# Design review: a minibinder for a Methanobrevibacter methyltransferase

This site on the ubiquinone biosynthesis O-methyltransferase from Methanobrevibacter mixes exposed hydrophobic side chains and a strand edge with many charged residues, most of them acidic. A binder has to cover the nonpolar surface without leaving polar groups stripped of water and short of partners.

Target sequence: MKKQCVGDPDQLNWVKFWQEKLENKTDKKKDWDKAAPGFYKRATKDEYKELLLDELILDEEDTVLDLGCGEGSITLPIAEKVKSITGLDSSIKMLEYLREKADEENMTNVHTIFQPIEDINHEELGNYDVVISSRSLNGVVPIKETLEEMNKIANKYVFITIFGPENWQIETEFNEFIGKEQETFPGYNYIFNILYNMGIYPNTKRLDIKEYRKYDSIEEAMDNGKFRLDLLNDEEKEKLKEYLNRILKKDPETGKLYNKKDKADWVLIWWKKEE

Starting minibinder, 94 residues: MSGLSPKEQRRLARKRSFAIGYNLYRIRQLFNNNDPDDPDAQAQVREHIQAIRELAQAPLDPKVEFPLYQQQIVDAAKAGQLEEAFRIAKERLQ

Co-folded model of the target and the binder:
Amino acid sequence: MKKQCVGDPDQLNWVKFWQEKLENKTDKKKDWDKAAPGFYKRATKDEYKELLLDELILDEEDTVLDLGCGEGSITLPIAEKVKSITGLDSSIKMLEYLREKADEENMTNVHTIFQPIEDINHEELGNYDVVISSRSLNGVVPIKETLEEMNKIANKYVFITIFGPENWQIETEFNEFIGKEQETFPGYNYIFNILYNMGIYPNTKRLDIKEYRKYDSIEEAMDNGKFRLDLLNDEEKEKLKEYLNRILKKDPETGKLYNKKDKADWVLIWWKKEE
Amino acid sequence: MSGLSPKEQRRLARKRSFAIGYNLYRIRQLFNNNDPDDPDAQAQVREHIQAIRELAQAPLDPKVEFPLYQQQIVDAAKAGQLEEAFRIAKERLQ
């Protein structure tokens, strides 16, 4: 009788689990120009950005590669602390906005590379002291190859943020009431196990995000990008409106609608290069 | 016109470099949204390669970088090797 290797952690194919999870999502295509410059969200104060920047280990002589840099929300603050930073992104529009902002601030140490993350190659990019992927790996199908290239590029550190399990709390509760499952991205447990099977033993830290999403109206809350209105029929949309009216509270200072469970969940994964 | 400041020259170089990036993006979109052998799509790709050739004749911004396969398209276009640029684009920008 042939032994089934079920439940052996060293034999589990976490890369396949990651890829299958992404394939099962309804809307998995990447839009290179999905966000217009200046409409990339987040208020001027960004709790996530502050939490991440506080965790980075940077030196004034470091070269940094920022994978999935977008419009440069962390790229530009890092540029002030390091020798140079290169922002890599698949959106040419976001890279142009980033370079315009850098020029306006007279930053001479900010470079851009127009490339998808999944196409990075250490032989072409060379080495950087620190490699960062801030909320940028969640849709990357060739995840193992990407992590391998990131590790080969980095001289000192790699920092990654990825979804934690509590990113979809109110959306999950609503979908359970209507008999559906909430579609989620694969979380940090996938990345940790893939890295572990590669012989990389990273540190993990759940970022202490306290801010909740806040809305001006129920309609804005329905259209928050996580409820997937495009997958709901009219009856389900009415149930969502009723659900949100029940669970959202009004902030007495701002008048905005919120729920304490309606917040982002990001986990930092990082490791120091030993060689 | 001898009146362009170094700052204005750098700004124009940056704009040319991003214009090249927009043409590379459009080529990828054409190959992704059409049959790569469709003659109308290929004709549009060649128009974008010709635009890259024209943009690349003036100085570019060295801080706006492209990966090697994209840079090879730009270099071939700049040199007037438009069919070589097309061949690389068809292979690598899908």
């Amino acid at each position: 009788m042939k032994k089934q290797c079920v439940g052996d952690p060293d034999q589990l194919n976490w890369v396949k689990f990651w890829q299958e999870k992404l394939e099962n999502k309804t809307d998995k295509k990447k839009d290179w120009d999905k966000a217009a410059p200046g409409f990339y969200k987040r208020a001027t104060k960004d709790e996530y950005k502050e939490l991440l920047l506080d965790e980075l280990i940077l030196d004034e002589e470091d070269t940094v590669l920022d994978l999935g840099c977008g419009e440069g929300s962390i790229t530009l603050p890092i540029a002030e602390k390091v020798k140079s930073i290169t922002g890599l992104d698949s959106s040419i529009k976001m890279l142009e906005y980033l370079r315009e902002k850098a020029d306006e601030e007279n930053m001479t140490n900010v470079h851009t590379i127009f490339q998808p993350i999944e196409d990075i190659n250490h032989e072409e990019l060379g080495n950087y002291d620190v490699v960062i992927s801030s909320r940028s790996l969640n849709g990357v199908v060739p995840i193992k190859e990407t992590l391998e290239e990131m590790n080969k590029i980095a001289n000192k550190y790699v920092f990654i943020t990825i979804f934690g399990p509590e990113n979809w709390q109110i959306e999950t509760e609503f979908n359970e009431f209507i008999g559906k499952e909430q579609e989620t991205f694969p979380g940090y447990n996938y990345i940790f196990n893939i890295l572990y099977n590669m012989g990389i033993y990273p540190n993990t830290k759940r970022l202490d995000i306290k801010e909740y999403r806040k809305y001006d109206s129920i309609e804005e809350a329905m259209d928050n990008g996580k409820f997937r209105l495009d997958l709901l029929n009219d009856e389900e949309k009415e149930k969502l409106k009723e659900y949100l009216n029940r669970i959202l509270k009004k902030d007495p200072e701002t008048g905005k609608l919120y729920n304490k469970k309606d917040k982002a969940d990001w986990v930092l994964i990082w490791w120091k290069k030993e060689e | 016109m001898s009146g362009l400041s170094p700052k204005e020259q750098r700004r124009l170089a940056r704009k040319r470099s991003f214009a090249i990036g927009y043409n590379l993006y459009r080529i990828r979109q054409l190959f992704n949204n059409n049959d790569p052998d469709d003659p109308d799509a290929q004709a549009q790709v060649r128009e974008h390669i010709q635009a890259i050739r024209e943009l690349a004749q003036a100085p570019l911004d060295p801080k706006v970088e492209f990966p090697l396969y994209q840079q090879q398209i730009v270099d071939a276009a700049k040199a007037g090797q438009l069919e070589e640029a097309f061949r690389i684009a068809k292979e690598r920008l899908q």

All structures and binding outcomes here come from prediction, and none is measured.

At the start, Phe18, Tyr22 and Tyr25 on the binder's first helix cover a patch that includes target Ile92, Leu95 and Phe114. A binder loop pairs its backbone with the target strand at Thr112 and Phe114. Each mutant is made from, and compared with, the best design so far, called the baseline.

## 1. F18N and Y22M

After F18N and Y22M, predicted affinity is far lower. In the baseline, binder Phe18 rests against target Ile92, Leu95, Glu96 and Arg99, while binder Tyr22 touches target Ile92 and hydrogen-bonds to Glu96. The mutant cannot be placed reliably. A small, polar asparagine is plausibly a poor substitute for the ring, although the mutations are not separated here. Neither is kept.

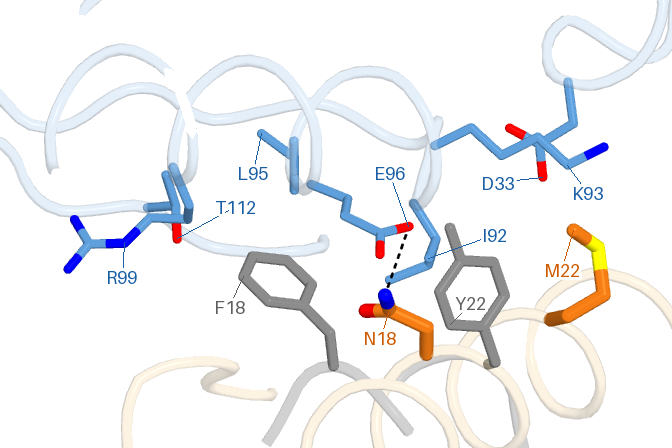
F18N and Y22M near target Ile92, Leu95 and Glu96, with old side chains gray, new ones orange and target residues blue. Only one of the repeated predictions is pictured each time, with dashes for its possible hydrogen bonds; the description keeps to bonds found in a majority of the models.

## 2. F66V and P67K

In the model, F66V with P67K seems to hurt binding badly, and the baseline stands. Binder Phe66 lies against target Phe114, whereas valine finds no lasting contact. Binder position 67 trades target Gln115 for Ile113, Glu124 and Leu125. Losing the aromatic contact or the stiffness of proline may outweigh that new packing.

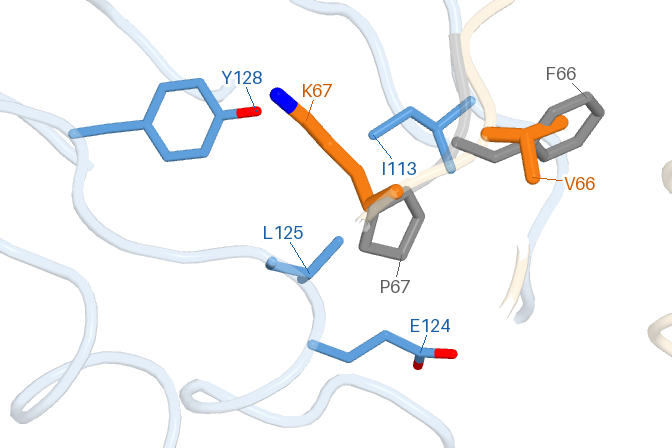
F66V and P67K, with the old binder laid onto the new pose, near target Ile113, Glu124 and Leu125.

## 3. K15I

When K15I is modelled, the complex is stabilized, and this mutant becomes the baseline. Neither side chain touches the target consistently, so contacts do not explain the gain. An indirect effect on the binder's first helix is possible.

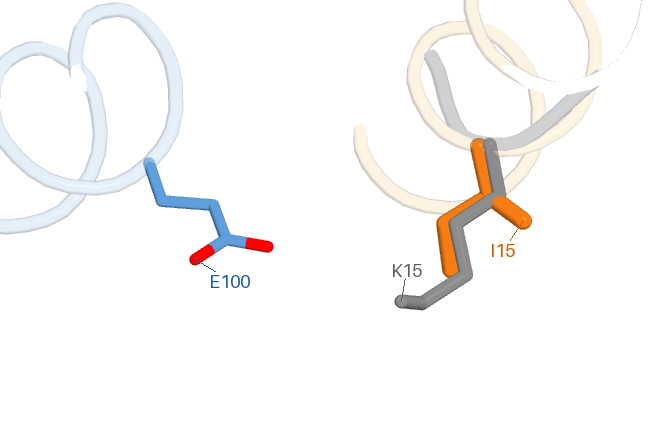
K15I, with target Glu100.

## 4. F18Y, Y22M and K63L

Modelled with the target, the F18Y, Y22M and K63L mutant is seemingly a stronger binder, and all three mutations carry forward. Binder Tyr18 keeps target Ile92, Leu95 and Glu96, exchanges Arg99 for Phe114, and adds a hydrogen bond to Thr112. Binder Met22 gives up the hydrogen bond to target Glu96 but lies across Ile92 and Phe114. Binder Leu63 loses contact with target Thr108, preserves the backbone pairing, and removes a positive charge beside target Arg99.

The pose also shifts. Binder Arg10 and Arg28 gain salt bridges to target Asp103 and Asp119 respectively, and binder Tyr25 reaches target Pro116, while the loop releases target Phe114 and Gln115. No single mutation can take the credit.

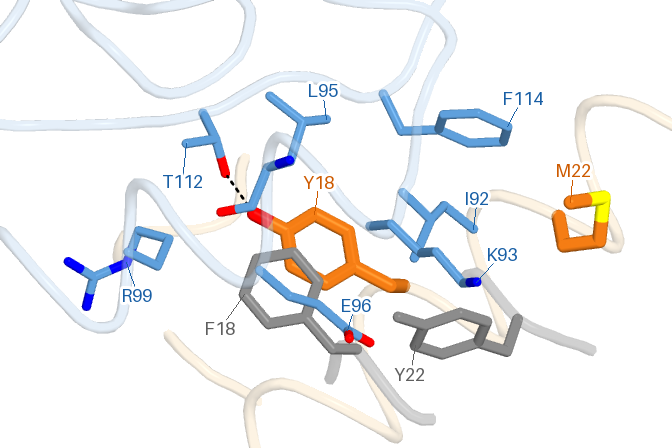
F18Y and Y22M among target Ile92, Leu95, Glu96, Thr112 and Phe114.

## 5. R10H and L63F

R10H and L63F are expected to leave affinity about the same, so neither is adopted. Binder His10 replaces the salt bridge to target Asp103 with a hydrogen bond. Binder Phe63 retains the contacts of leucine and adds target Thr108. A weaker polar link and broader packing may cancel, or both may matter little.

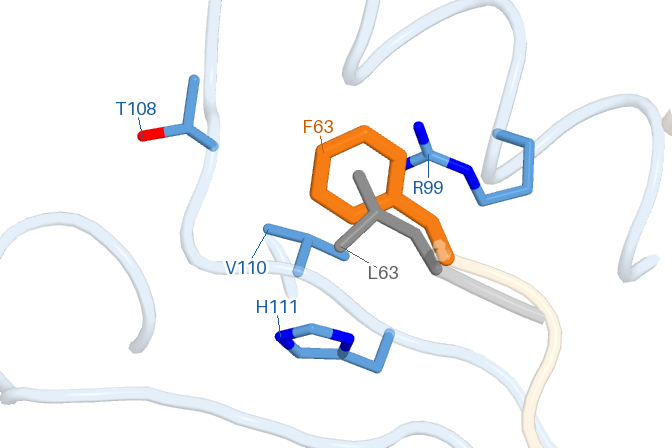
L63F beside target Arg99, Thr108, Val110 and His111.

## 6. Y18H

In models of the complex, Y18H binds far less favorably than the baseline and is dropped. Binder Tyr18 combines hydrophobic packing with a hydrogen bond to target Thr112, but with histidine no dependable pose emerges. Its smaller, more polar ring probably covers target Ile92, Leu95 and Phe114 poorly.

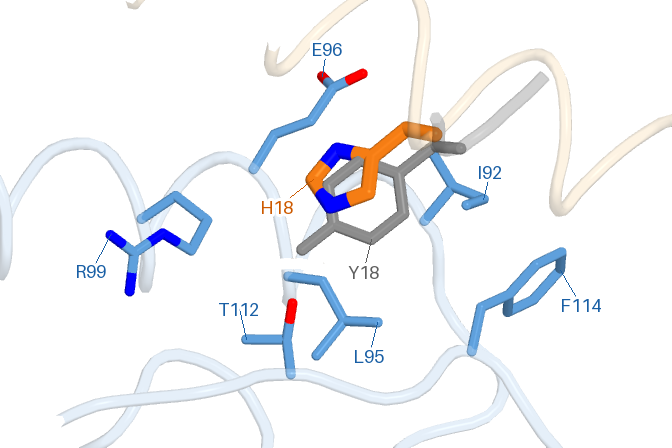
Y18H among target Ile92, Leu95, Thr112 and Phe114.

## 7. G21P

After G21P, computed affinity is much lower, so glycine stays. Binder Gly21 only grazes target Phe114, and proline makes fuller contact. Binder Tyr69 and Arg92 gain polar links to target Glu124, but three salt bridges disappear: binder Arg10 to target Asp103, binder Arg28 to target Glu124, and binder Asp61 to target Arg99. Proline lacks the amide hydrogen that a helix needs, so it may distort this part of the interface.

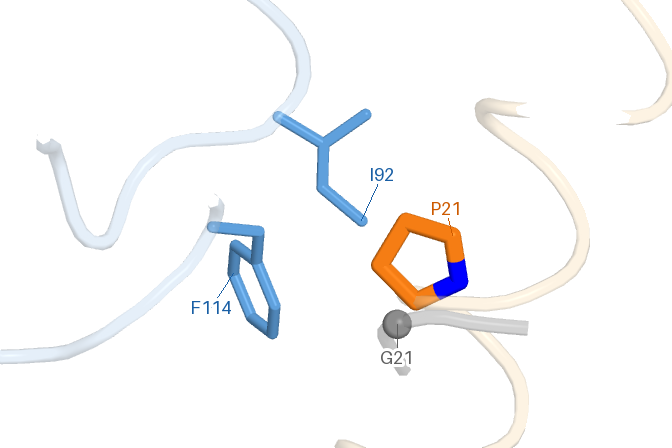
G21P beside target Ile92 and Phe114.

## 8. L68I

L68I seems neutral for predicted binding, and the baseline is unchanged. In the binder's third helix, both residues touch target Glu124 and form a backbone-to-backbone hydrogen bond with it. That bond needs no particular side chain, which may explain the tolerance.

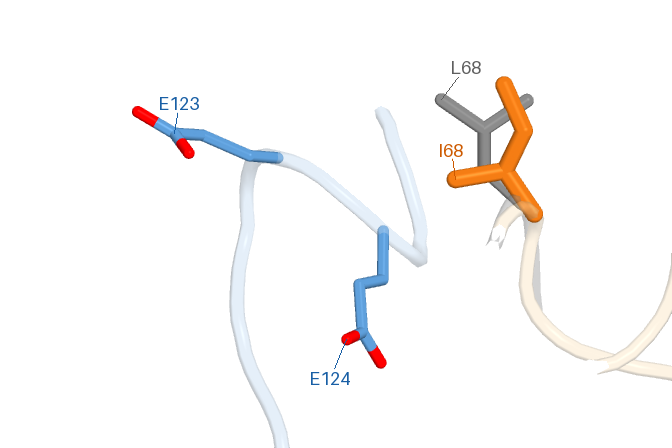
L68I beside target Glu123 and Glu124.

## 9. R14E and L63Y

When R14E and L63Y are modelled, the complex is stabilized, and both enter the baseline. Binder Arg14 puts a positive charge close to target Arg99, and glutamate keeps the packing without that repulsion. Binder Tyr63 adds target Thr108 to the contacts made by leucine, while binder Arg11 gains a salt bridge to target Glu96. Charge relief is a plausible cause, but neither mutation is tested alone.

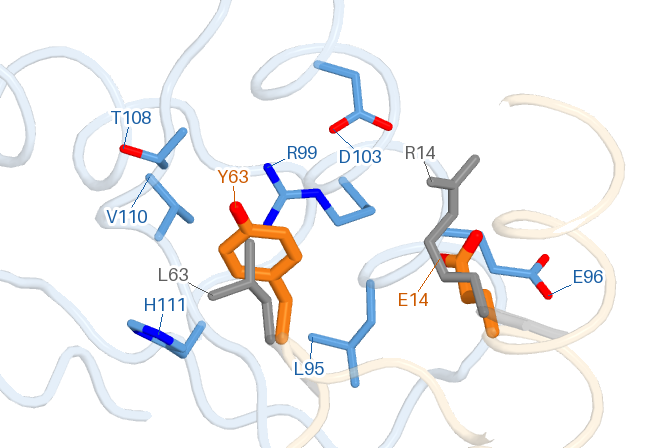
R14E and L63Y around target Glu96, Arg99, Thr108 and His111.

## 10. Y18V

The modelled Y18V mutant is seemingly a much weaker binder and is set aside. Binder Val18 reaches only target Ile92, losing Leu95, Glu96, Phe114 and the hydrogen bond to Thr112. Together with the histidine result, this suggests that the position needs both reach and a broad nonpolar face.

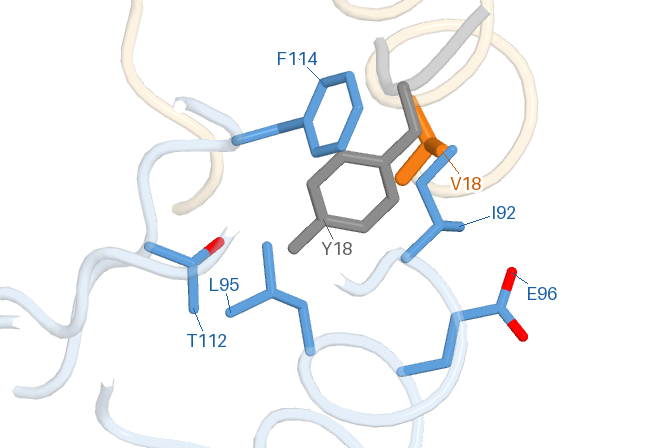
Y18V among target Ile92, Leu95, Glu96, Thr112 and Phe114.

## 11. R10K, P62G and V64I

R10K, P62G and V64I are expected to lower affinity sharply, and none is kept. In the baseline, binder Arg10 pairs with target Asp103, while binder Pro62 and Val64 just brush target His111 and Thr112. The mutant has no trustworthy placement. Glycine may loosen the pairing loop, or lysine may bridge less well, but the cause is unresolved.

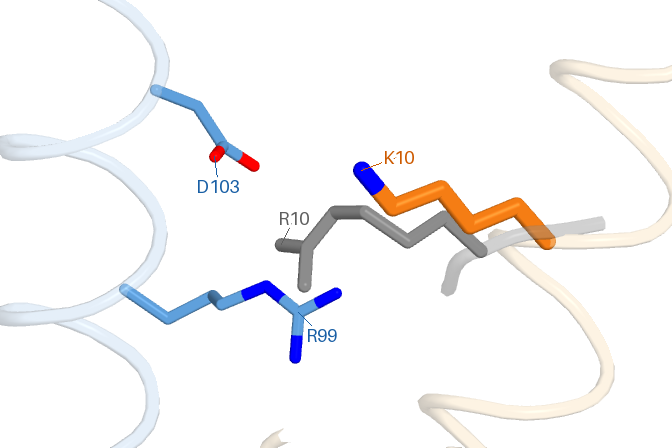
R10K near target Arg99 and Asp103.

## 12. Y18F and Y63K

In the computed complex, Y18F with Y63K binds far less favorably than the baseline, so both tyrosines remain. No convincing pose is found. Binder Phe18 lacks the hydroxyl for bonding to target Thr112, and binder Lys63 replaces a ring beside target Arg99 with a like charge. Both residues make contacts in the starting design, so their cost may depend on the surrounding sequence and pose.

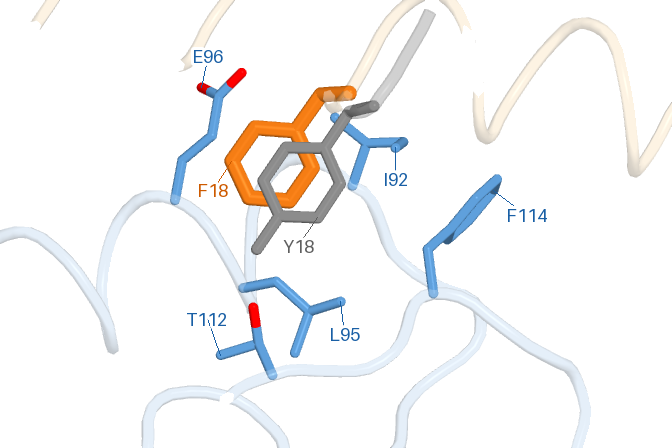
Y18F among target Ile92, Leu95, Thr112 and Phe114.

## 13. Y25L and Y69A

After Y25L and Y69A, predicted affinity is about the same, and the baseline holds. Binder Leu25 still covers target Phe114 and Pro116, suggesting that a ring is optional there. Binder Ala69 replaces packing against target Glu124 with a backbone hydrogen bond. That glutamate also switches its salt bridge from binder Arg28 to binder Arg92, which may compensate.

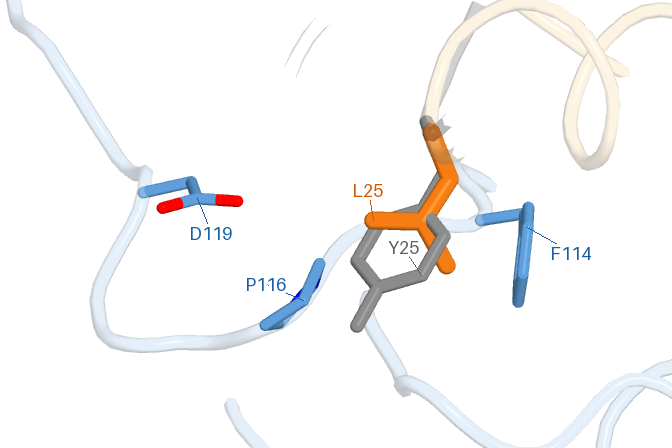
Y25L near target Phe114, Pro116 and Asp119.

## 14. E65T, Y69F and L82M

E65T, Y69F and L82M together seem to hurt modelled binding severely and are discarded. In the baseline, binder Glu65 lies against target His111 and pairs with the Thr112 backbone, binder Tyr69 touches target Glu124, and binder Leu82 has no persistent target contact. The mutant's placement is uncertain. Because position 69 has already tolerated alanine, a disturbed loop is a reasonable but unproven explanation.

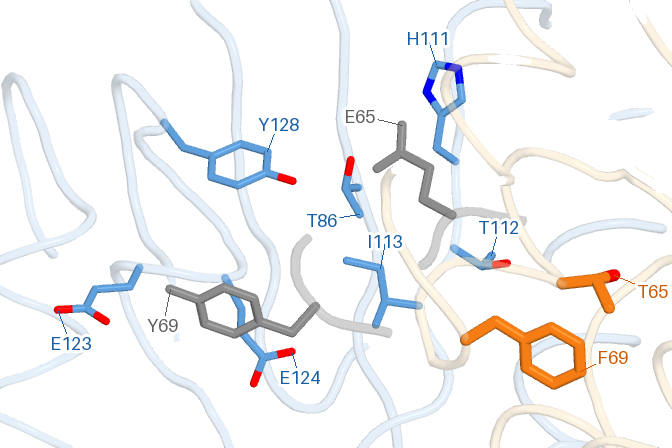
E65T and Y69F, laid onto the earlier design's pose, near target His111, Thr112 and Glu124.

## 15. E65H

When E65H is modelled, the complex is strongly destabilized, so glutamate stays. Binder His65 holds neither target His111 nor the Thr112 backbone. The binder moves, and its Arg28 loses the salt bridge to target Glu124. Here the side chain appears to help position the backbone for pairing.

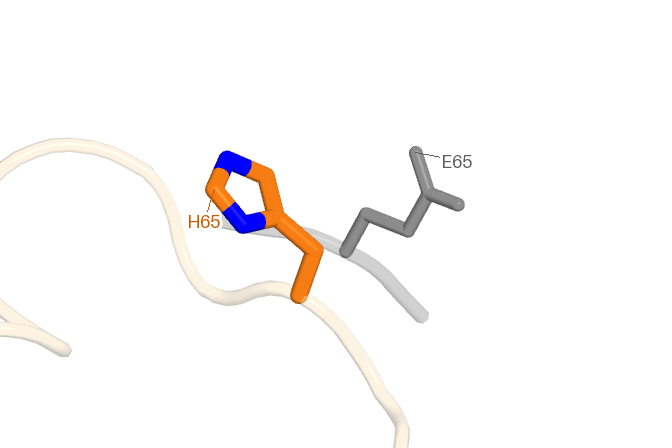
E65H, with the old binder laid onto the new pose and no target residue close enough to draw.

## 16. R10D

Modelled with the target, R10D is seemingly a far weaker binder and is not adopted. Binder Arg10 bridges to target Asp103 despite lying near target Arg99. Aspartate makes no stable contact, and the pose changes. The lost bridge and repulsion from target Asp103 probably both contribute, which fits the earlier tolerance of a hydrogen-bonding histidine alongside L63F.

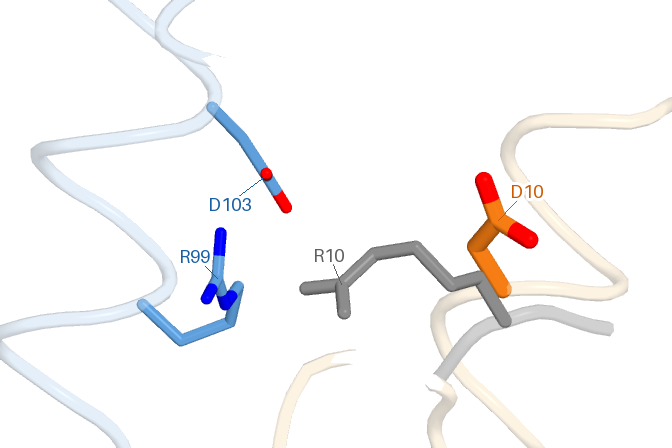
R10D near target Arg99 and Asp103.

## The resulting design

The best design is mutant 9, which carries R14E, K15I, F18Y, Y22M and K63Y relative to the start and is predicted to bind far better.

Final sequence: MSGLSPKEQRRLAEIRSYAIGMNLYRIRQLFNNNDPDDPDAQAQVREHIQAIRELAQAPLDPYVEFPLYQQQIVDAAKAGQLEEAFRIAKERLQ

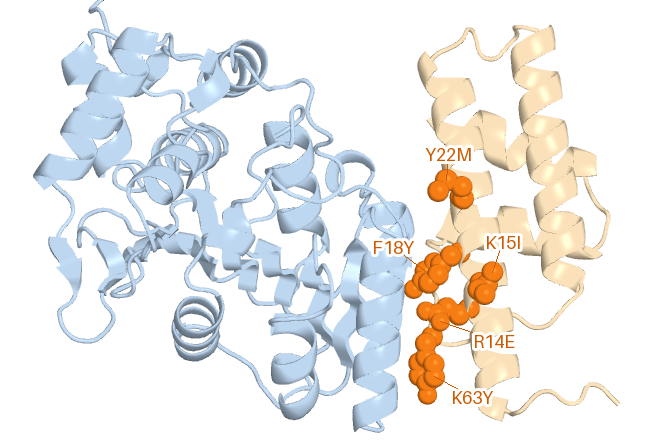
The final complex, with the target pale blue, the binder pale orange and side chains that differ from the start as orange spheres.

## What this target wants

On the binder's first helix, the predictions favor tyrosine at 18, covering target Ile92, Leu95 and Phe114 while hydrogen-bonding to Thr112. Methionine at 22 and tyrosine or leucine at 25 extend that cover. Isoleucine at 15 is favored for reasons that remain unclear.

In the binder loop, they favor an uncharged, bulky residue at 63 and glutamate at 65, both pairing with the backbone of target Thr112. Binder positions 68 and 69 appear more forgiving.

Charge is best matched locally in these models, with binder arginines at 10, 11 and 28 facing target carboxylates and no positive charge at binder 14 or 63 beside target Arg99. The predictions argue against smaller residues at binder position 18, proline at 21, aspartate at 10 and histidine at 65. They also suggest caution in replacing the binder's loop prolines at 62 and 67, although those are changed only alongside other residues.